Interface mutations in an antibody Fv designed against ribosomal protein uL29

The target was large ribosomal subunit protein uL29 from Planctomycetota: MKARELREMSTEQLEALLRETSEALFRLRIQKQTERLASPMEPRMKRRLIARIKTILNERARAEAQKQGA

The starting heavy and light chains, each numbered sequentially, were: VH: EVQLLESGGGVVQPGGSLRLSCAASGFTFSSSAMNWVRQAPGRGLEWVSAIYPFRGRTYYADSVKGRFTISRDNSKNTLYLQMNSLRAEDTAVYYCAKSQTFYVGGVIAVSPAYWGQGTLVTVSS VL: DIVMTQSPLSLPVTPGEPASISCRSSQSLQNSNGNSFLDWYLQKPGQSPQLLIYLASNRYSGVPDRFSGSGSGTDFTLKISRVEAEDVGVYYCMQSTKEPKTFGQGTRLEIK

Predicted starting complex, target first:
Amino acid sequence: MKARELREMSTEQLEALLRETSEALFRLRIQKQTERLASPMEPRMKRRLIARIKTILNERARAEAQKQGA
Amino acid sequence: EVQLLESGGGVVQPGGSLRLSCAASGFTFSSSAMNWVRQAPGRGLEWVSAIYPFRGRTYYADSVKGRFTISRDNSKNTLYLQMNSLRAEDTAVYYCAKSQTFYVGGVIAVSPAYWGQGTLVTVSS
Amino acid sequence: DIVMTQSPLSLPVTPGEPASISCRSSQSLQNSNGNSFLDWYLQKPGQSPQLLIYLASNRYSGVPDRFSGSGSGTDFTLKISRVEAEDVGVYYCMQSTKEPKTFGQGTRLEIK
Repeated sequence: MKARELREMSTEQLEALLRETSEALFRLRIQKQTERLASPMEPRMKRRLIARIKTILNERARAEAQKQGA
Repeated sequence: EVQLLESGGGVVQPGGSLRLSCAASGFTFSSSAMNWVRQAPGRGLEWVSAIYPFRGRTYYADSVKGRFTISRDNSKNTLYLQMNSLRAEDTAVYYCAKSQTFYVGGVIAVSPAYWGQGTLVTVSS
Repeated sequence: DIVMTQSPLSLPVTPGEPASISCRSSQSLQNSNGNSFLDWYLQKPGQSPQLLIYLASNRYSGVPDRFSGSGSGTDFTLKISRVEAEDVGVYYCMQSTKEPKTFGQGTRLEIK
């Protein structure tokens, strides 16, 4: 999912996507310890998505703090 | 079996304070987005505040910002709303609500799907 | 804030007949994929709100199939194909496209 698509989402939608992606990554790590992964690139893709979501959420938090200060 | 039970409502004078609690069970509380929604007597619903799992991020409606503080205690599965500097217009039934995530065709929707019974706050002048 | 406007505000209905409730938003609730972030809730007398419809047209678990939602963008409709006595209450539309979430004024459905 591209950064543009993520920035169209509400903060609540991004929070939900972050939670679901993190749970999915956790399950893949457990599966890797006990079985082969069907897609070896899938954990890396999820880590990248998580990082992008966190970046956007932190940017929004900083922007909201500046508005309250003004 | 999601269960939400609000408490802490009552009668208070303008300028006073109250703390609402919402006891939660039947789901992983620490990873859930939680909401407070209020309904003034004879009026519609108003989303007041939310707390999100990522870094405990909080949101407040403009009408309560600076006066209300949402918090959660994950060890007790309890959501709180600290209400300070109460005004007559804060008189309402306050509902605790848990958001549910829905996936439809690769789209994420988040909707308050589980609601407590509500607790009444009356601010009388 | 996105303003949500419902009509009618009061809806007397004879049991067994259809009912239709309209909801309009001040700006589009549609994302780039064409999905509209519009929910419908019912608040029965003396009860908490309950979710009926999410993403404009999807029935929540346990909601009877006589309830249906339609519409997109800024115009939405909730239909009840045959009203039953248990359907009495206040119906709210709500948008979750932007924070803060905002509700319509409510439509009171009554048995006449």

All structures and binding effects described here were predicted by computation rather than measured.

The variant with heavy S31A and light E99F was predicted to lose affinity relative to the start, which remained the parent sequence. Heavy Ser31 had hydrogen-bonded to target Arg19, and light Glu99 to target Thr11. Neither new side chain could form such bonds, a plausible cause of the loss, although the design could not be placed reliably on the target.

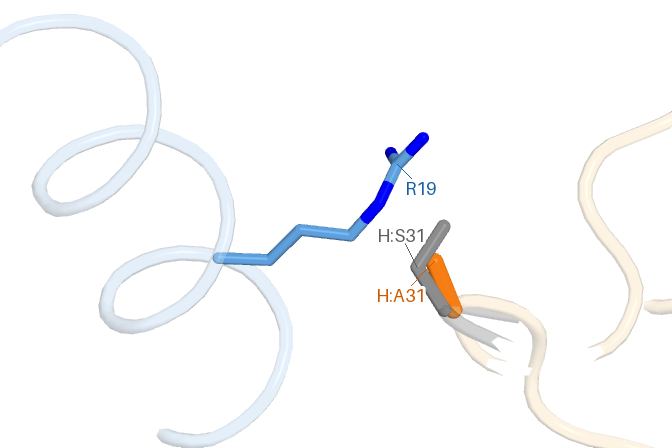
Heavy S31A beside target Arg19, with the old side chain in gray, the new in orange and the target in blue. Dashes in these pictures mark polar contacts in a single prediction; the text goes by what most predictions agree on, which may be fewer bonds.

Heavy Y52K with light F37W and T97A produced looser predicted binding than the parent sequence. Heavy Tyr52 had rested against target Glu12 and Glu15, and light Phe37 against target Gln13, while light Thr97 grazed target Ser10. Lysine might have complemented the glutamates, but no dependable structure emerged to show which mutation was responsible.

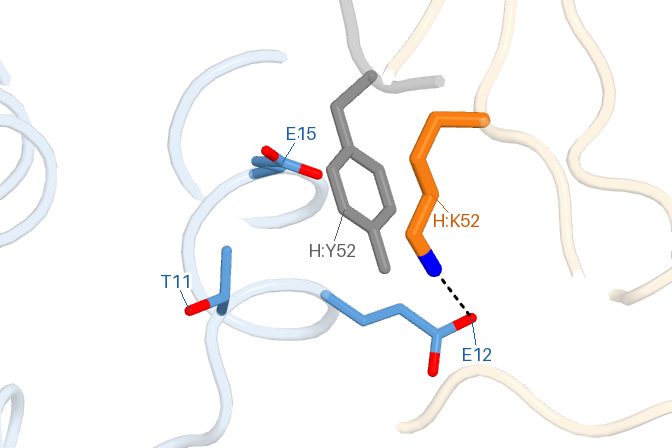
Heavy Y52K with target Thr11, Glu12 and Glu15.

Heavy A33R and S99T were evaluated together, and this design was computed to bind more weakly. Heavy Ala33 had lightly touched target Glu12, to which heavy Ser99 was hydrogen-bonded. The new geometry was uncertain, though larger side chains may have crowded this glutamate.

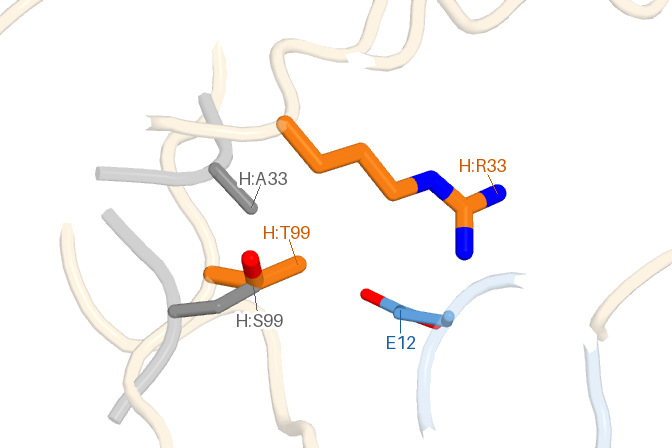
Heavy A33R and S99T around target Glu12.

For the design carrying heavy R57F and light E99L, predicted association was favored over that of the parent sequence. Heavy Arg57 had contacted target Thr11, Arg60 and Ala61 and hydrogen-bonded to the backbone of target Leu57. The phenylalanine lay against target Leu57, Asn58 and Ala61, a partly nonpolar helical surface that perhaps suited an uncharged side chain. Light Leu99 gave up the bond to target Thr11 and found no stable partner. Elsewhere, heavy Tyr52 replaced heavy Ser99 in bonding to target Glu12, heavy Tyr59 reached target Glu64, and the heavy Ile108 backbone bonded to target Gln13. Neither mutation could be credited alone, and both were carried forward.

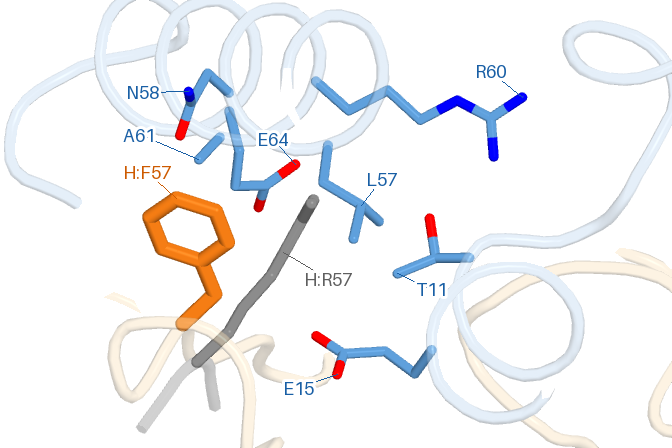
Heavy R57F among target residues including Leu57, Asn58, Arg60 and Ala61.

With heavy R55D and light K101R, predicted affinity sank far below that of the new parent sequence. Heavy Arg55 had hydrogen-bonded to target Asn58, and light Lys101 had formed a salt bridge with target Glu12. The first mutation shortened the side chain and reversed its charge, whereas the second kept the charge in a bulkier group. The resulting contacts could not be established.

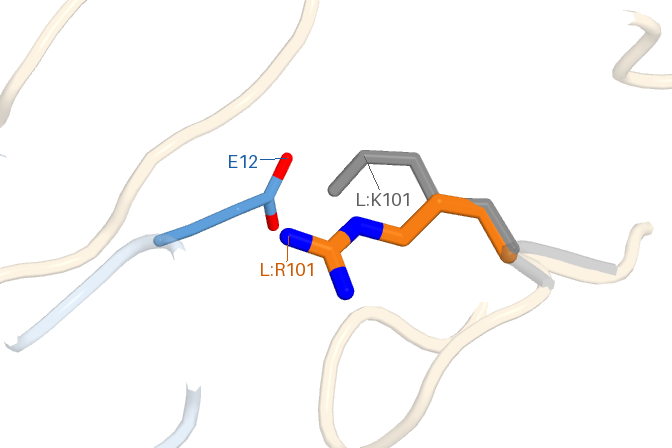
Light K101R near target Glu12, overlaid on the pose of the parent sequence.

Once heavy Y52F, F54L and I108F were introduced, the Fv became a much weaker binder in the prediction, with no clear binding orientation. Heavy Tyr52 had hydrogen-bonded to target Glu12, heavy Phe54 had nestled among target Leu18, Lys54, Leu57 and Asn58, and heavy Ile108 had contacted target Gln13 and Leu17. The missing hydroxyl, the lost ring and the added bulk, respectively, could each have contributed.

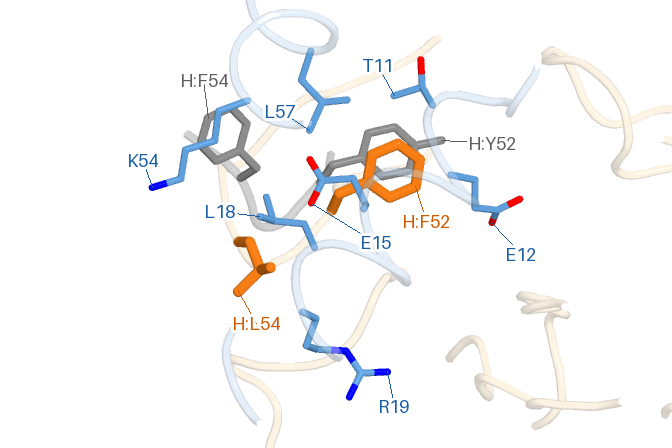
Heavy F54L and Y52F with target residues including Glu12, Glu15, Leu18 and Leu57.

The light K101Y variant lost predicted affinity. Tyrosine could not reproduce the salt bridge from light Lys101 to target Glu12, and its own placement was unresolved. This single mutation suggested that the charge pair was useful in this parent sequence.

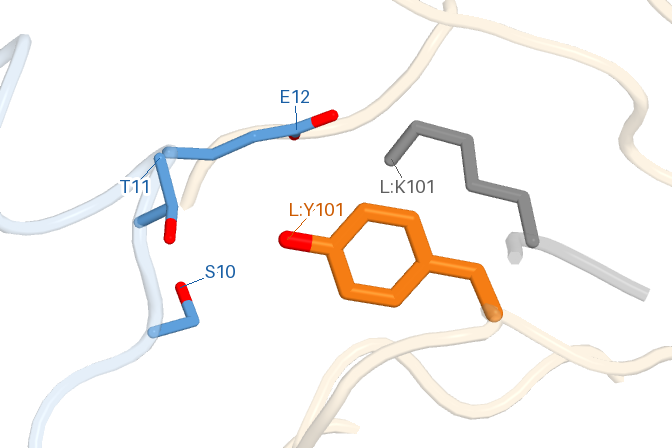
Light K101Y beside target Ser10, Thr11 and Glu12.

Heavy F54Y, compared with the parent sequence, produced tighter predicted binding. The residue kept its backbone hydrogen bond to target Glu15 and its packing among target Leu18, Lys54, Leu57 and Asn58, and added a hydrogen bond to that asparagine. The hydroxyl apparently supplied a polar contact without disturbing the fit of the ring. The mutation was retained.

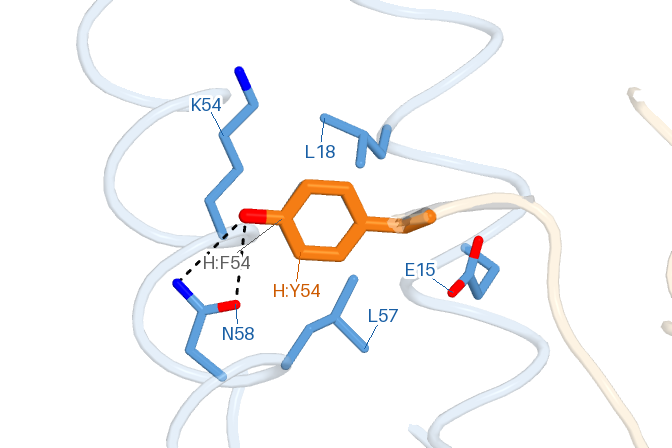
Heavy F54Y among target Glu15, Leu18, Lys54, Leu57 and Asn58.

Heavy Y54L was evaluated next and was expected to bind more weakly than the tyrosine-bearing parent sequence. Leucine touched only target Leu18 and Arg19, losing the hydrogen bonds and the reach to target Lys54, Leu57 and Asn58. Neighboring contacts shifted too, with heavy Tyr59 leaving target Thr11 and Glu64. An aromatic ring seemed better able to span this site.

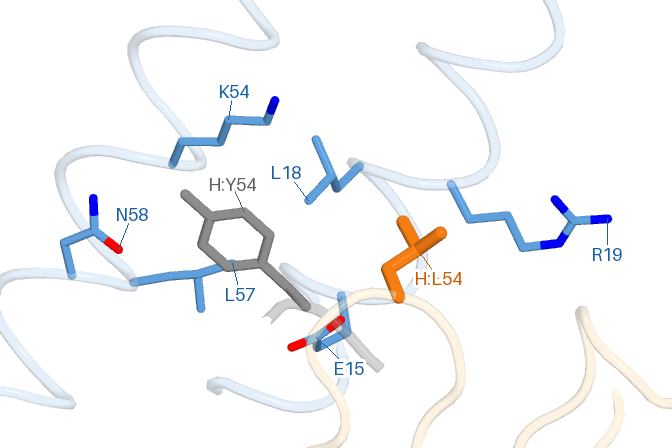
Heavy Y54L with target Glu15, Leu18, Arg19, Lys54, Leu57 and Asn58.

For the design carrying heavy S31A, Y54E and V110P, computed association was strongly disfavored. Heavy Ser31 had by then only brushed target Arg19, while heavy Val110 lay against target Glu12. No trustworthy complex was obtained, but replacing the heavy Tyr54 ring with an acid near target Glu15 and Leu18 may have been costly, and proline may have distorted the heavy CDR3 loop.

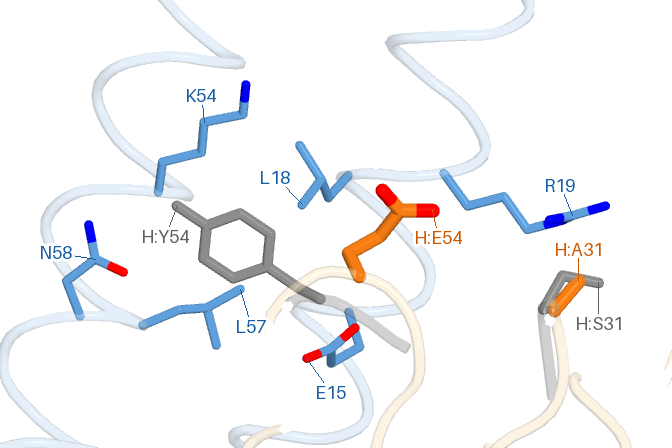
Heavy Y54E and S31A overlaid on the pose of the parent sequence, near target Glu15, Leu18, Arg19 and Asn58.

With heavy F57I and light T97R and L99E, predicted affinity stayed roughly level. Heavy Ile57 kept the packing against target Leu57 and Ala61 and exchanged target Asn58 for Thr11. Light Arg97 formed a salt bridge with target Glu8, and the restored light Glu99 bonded to the backbone of target Thr11 and Glu12, whereas both predecessors had made little contact. These gains may have been offset by the approach of heavy Arg55 to the like-charged target Arg62 and by lost bonds, including a salt bridge from heavy Lys65 to target Glu64. The parent sequence was unchanged.

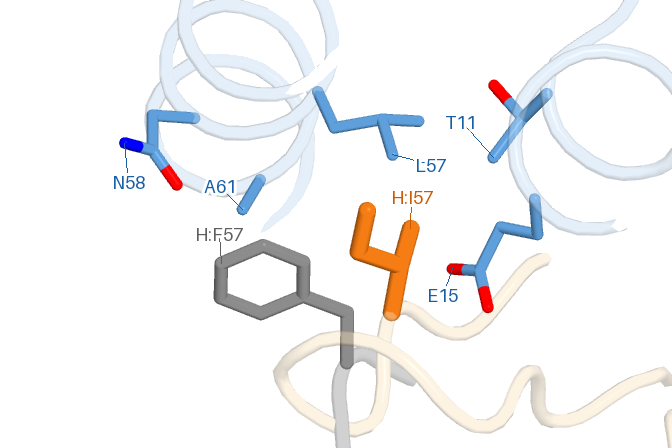
Heavy F57I with target Thr11, Glu15, Leu57, Asn58 and Ala61.

Once heavy R55Q and light K101Y were introduced, the Fv was modelled as a far weaker binder. The mutations removed the arginine that bonded to target Asn58 and the lysine that paired with target Glu12. Both replacements could in principle form hydrogen bonds, but the complex was too uncertain to show any.

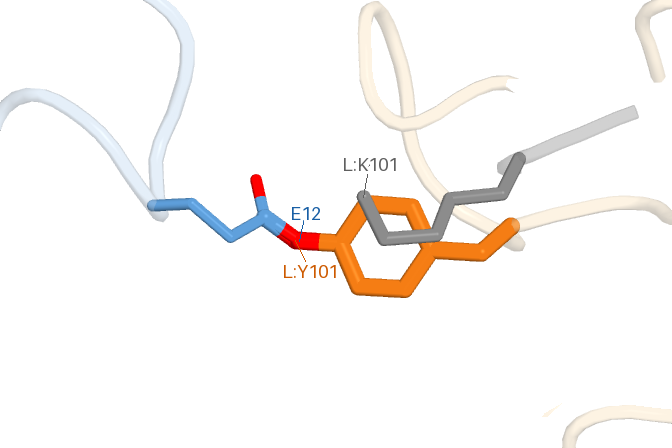
Light K101Y next to target Glu12.

The variant with heavy R55Q and light T97R suffered a large loss of predicted affinity and had no well-defined binding mode. Light Thr97 had scarcely met target Ser10, and arginine had been tolerated there in another combination. Suspicion therefore fell on the loss of heavy Arg55, a partner of target Asn58, although its effect was not isolated.

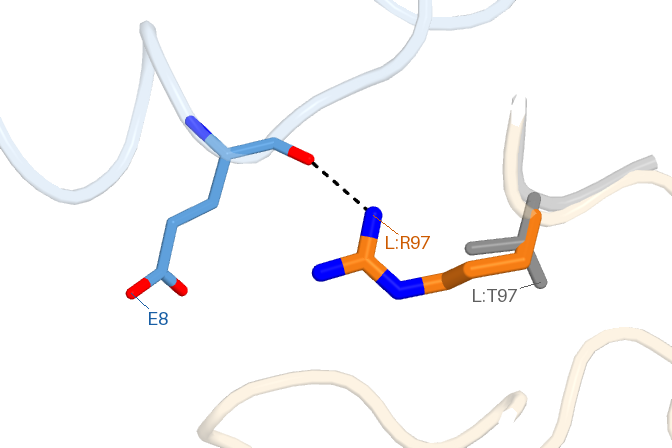
Light T97R beside target Glu8.

Heavy S31D and F57R with light K101Y produced looser computed binding than the parent sequence. Heavy Asp31 turned a marginal contact with target Arg19 into a salt bridge but came close to the like-charged target Glu23. Heavy Arg57 traded packing against target Leu57 for hydrogen bonds to its backbone and to target Asn58. Light Tyr101 met target Glu12 through packing and a hydrogen bond instead of a salt bridge. The new polar contacts apparently did not repay these costs.

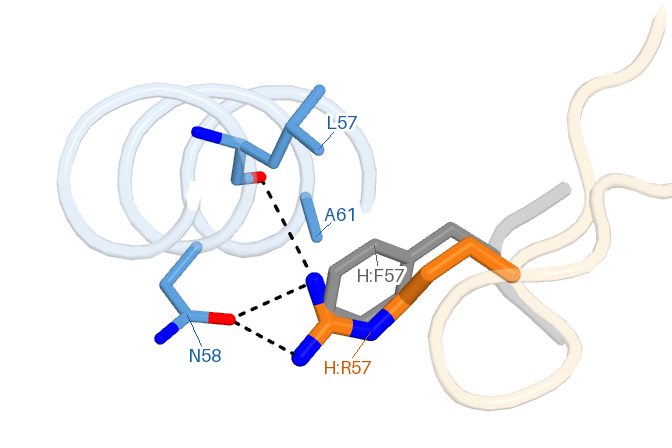
Heavy F57R with target Leu57, Asn58 and Ala61.

Heavy R55Q was evaluated with light T97R and K101Y, and this design was predicted to bind much more weakly. Its contacts could not be assigned. The side chains that had bonded to target Asn58 and Glu12 were again replaced, and an arginine at the lightly engaged light position 97 did not compensate.

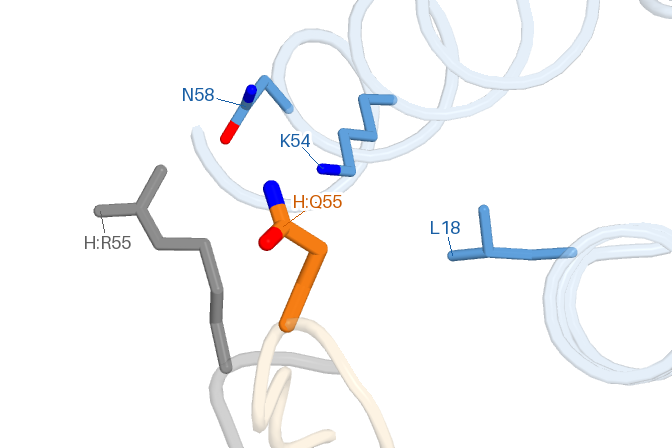
Heavy R55Q near target Leu18, Lys54 and Asn58.

For the design carrying heavy F57I with light L99E and K101Y, predicted association was strongly favored over that of the parent sequence. Heavy Ile57 lay against target Thr11, Leu57 and Ala61. Light Glu99, unlike the loosely engaged leucine, hydrogen-bonded to the backbone of target Thr11 and Glu12 at the start of a helix, where exposed amide groups typically suit a carboxylate. Light Tyr101 replaced the salt bridge to target Glu12 with a hydrogen bond. Heavy Thr58 and Tyr59 gained bonds to target Gln68 and Thr11, respectively, while heavy Tyr52, Lys65 and Ile108 lost polar contacts. Since light K101Y had been unfavorable alone, and the other two mutations had brought no gain alongside light T97R, the benefit probably depended on the combination. All three were kept.

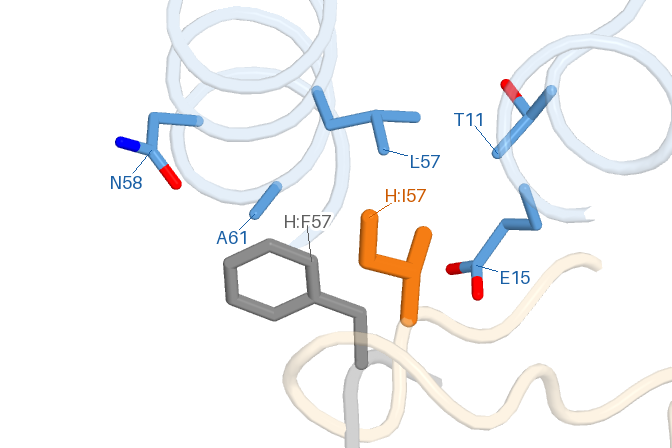
Heavy F57I among target Thr11, Glu15, Leu57, Asn58 and Ala61.

This last design was the best overall and was predicted to bind far better than the start, although its modelled interface was only moderately certain. Its net mutations were heavy F54Y, heavy R57I and light K101Y, giving the sequence: VH: EVQLLESGGGVVQPGGSLRLSCAASGFTFSSSAMNWVRQAPGRGLEWVSAIYPYRGITYYADSVKGRFTISRDNSKNTLYLQMNSLRAEDTAVYYCAKSQTFYVGGVIAVSPAYWGQGTLVTVSS VL: DIVMTQSPLSLPVTPGEPASISCRSSQSLQNSNGNSFLDWYLQKPGQSPQLLIYLASNRYSGVPDRFSGSGSGTDFTLKISRVEAEDVGVYYCMQSTKEPYTFGQGTRLEIK

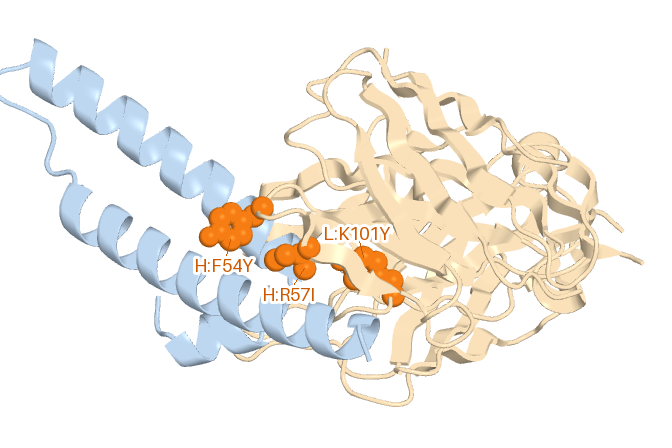
The final complex, with the target in pale blue, the Fv in pale orange and side chains that differ from the start as orange spheres.

Taken together, the predictions favored an aromatic residue at heavy position 54, preferably tyrosine, spanning target Leu18 and Leu57 and bonding to target Asn58. They also favored arginine at heavy 55 and a hydrophobic side chain at heavy 57 against target Leu57 and Ala61, although neither position was varied alone. Around target Thr11 and Glu12, the preferred arrangement combined light Glu99 and Tyr101 with packing from heavy Tyr52; when light 99 was leucine, lysine did better at light 101. The predictions argued against leucine at heavy 54 and, less directly, against an acid there, replacement of heavy Arg55, and larger residues at heavy 33 and 99. Designs that added salt bridges to target Glu8 or Arg19 brought no net predicted gain.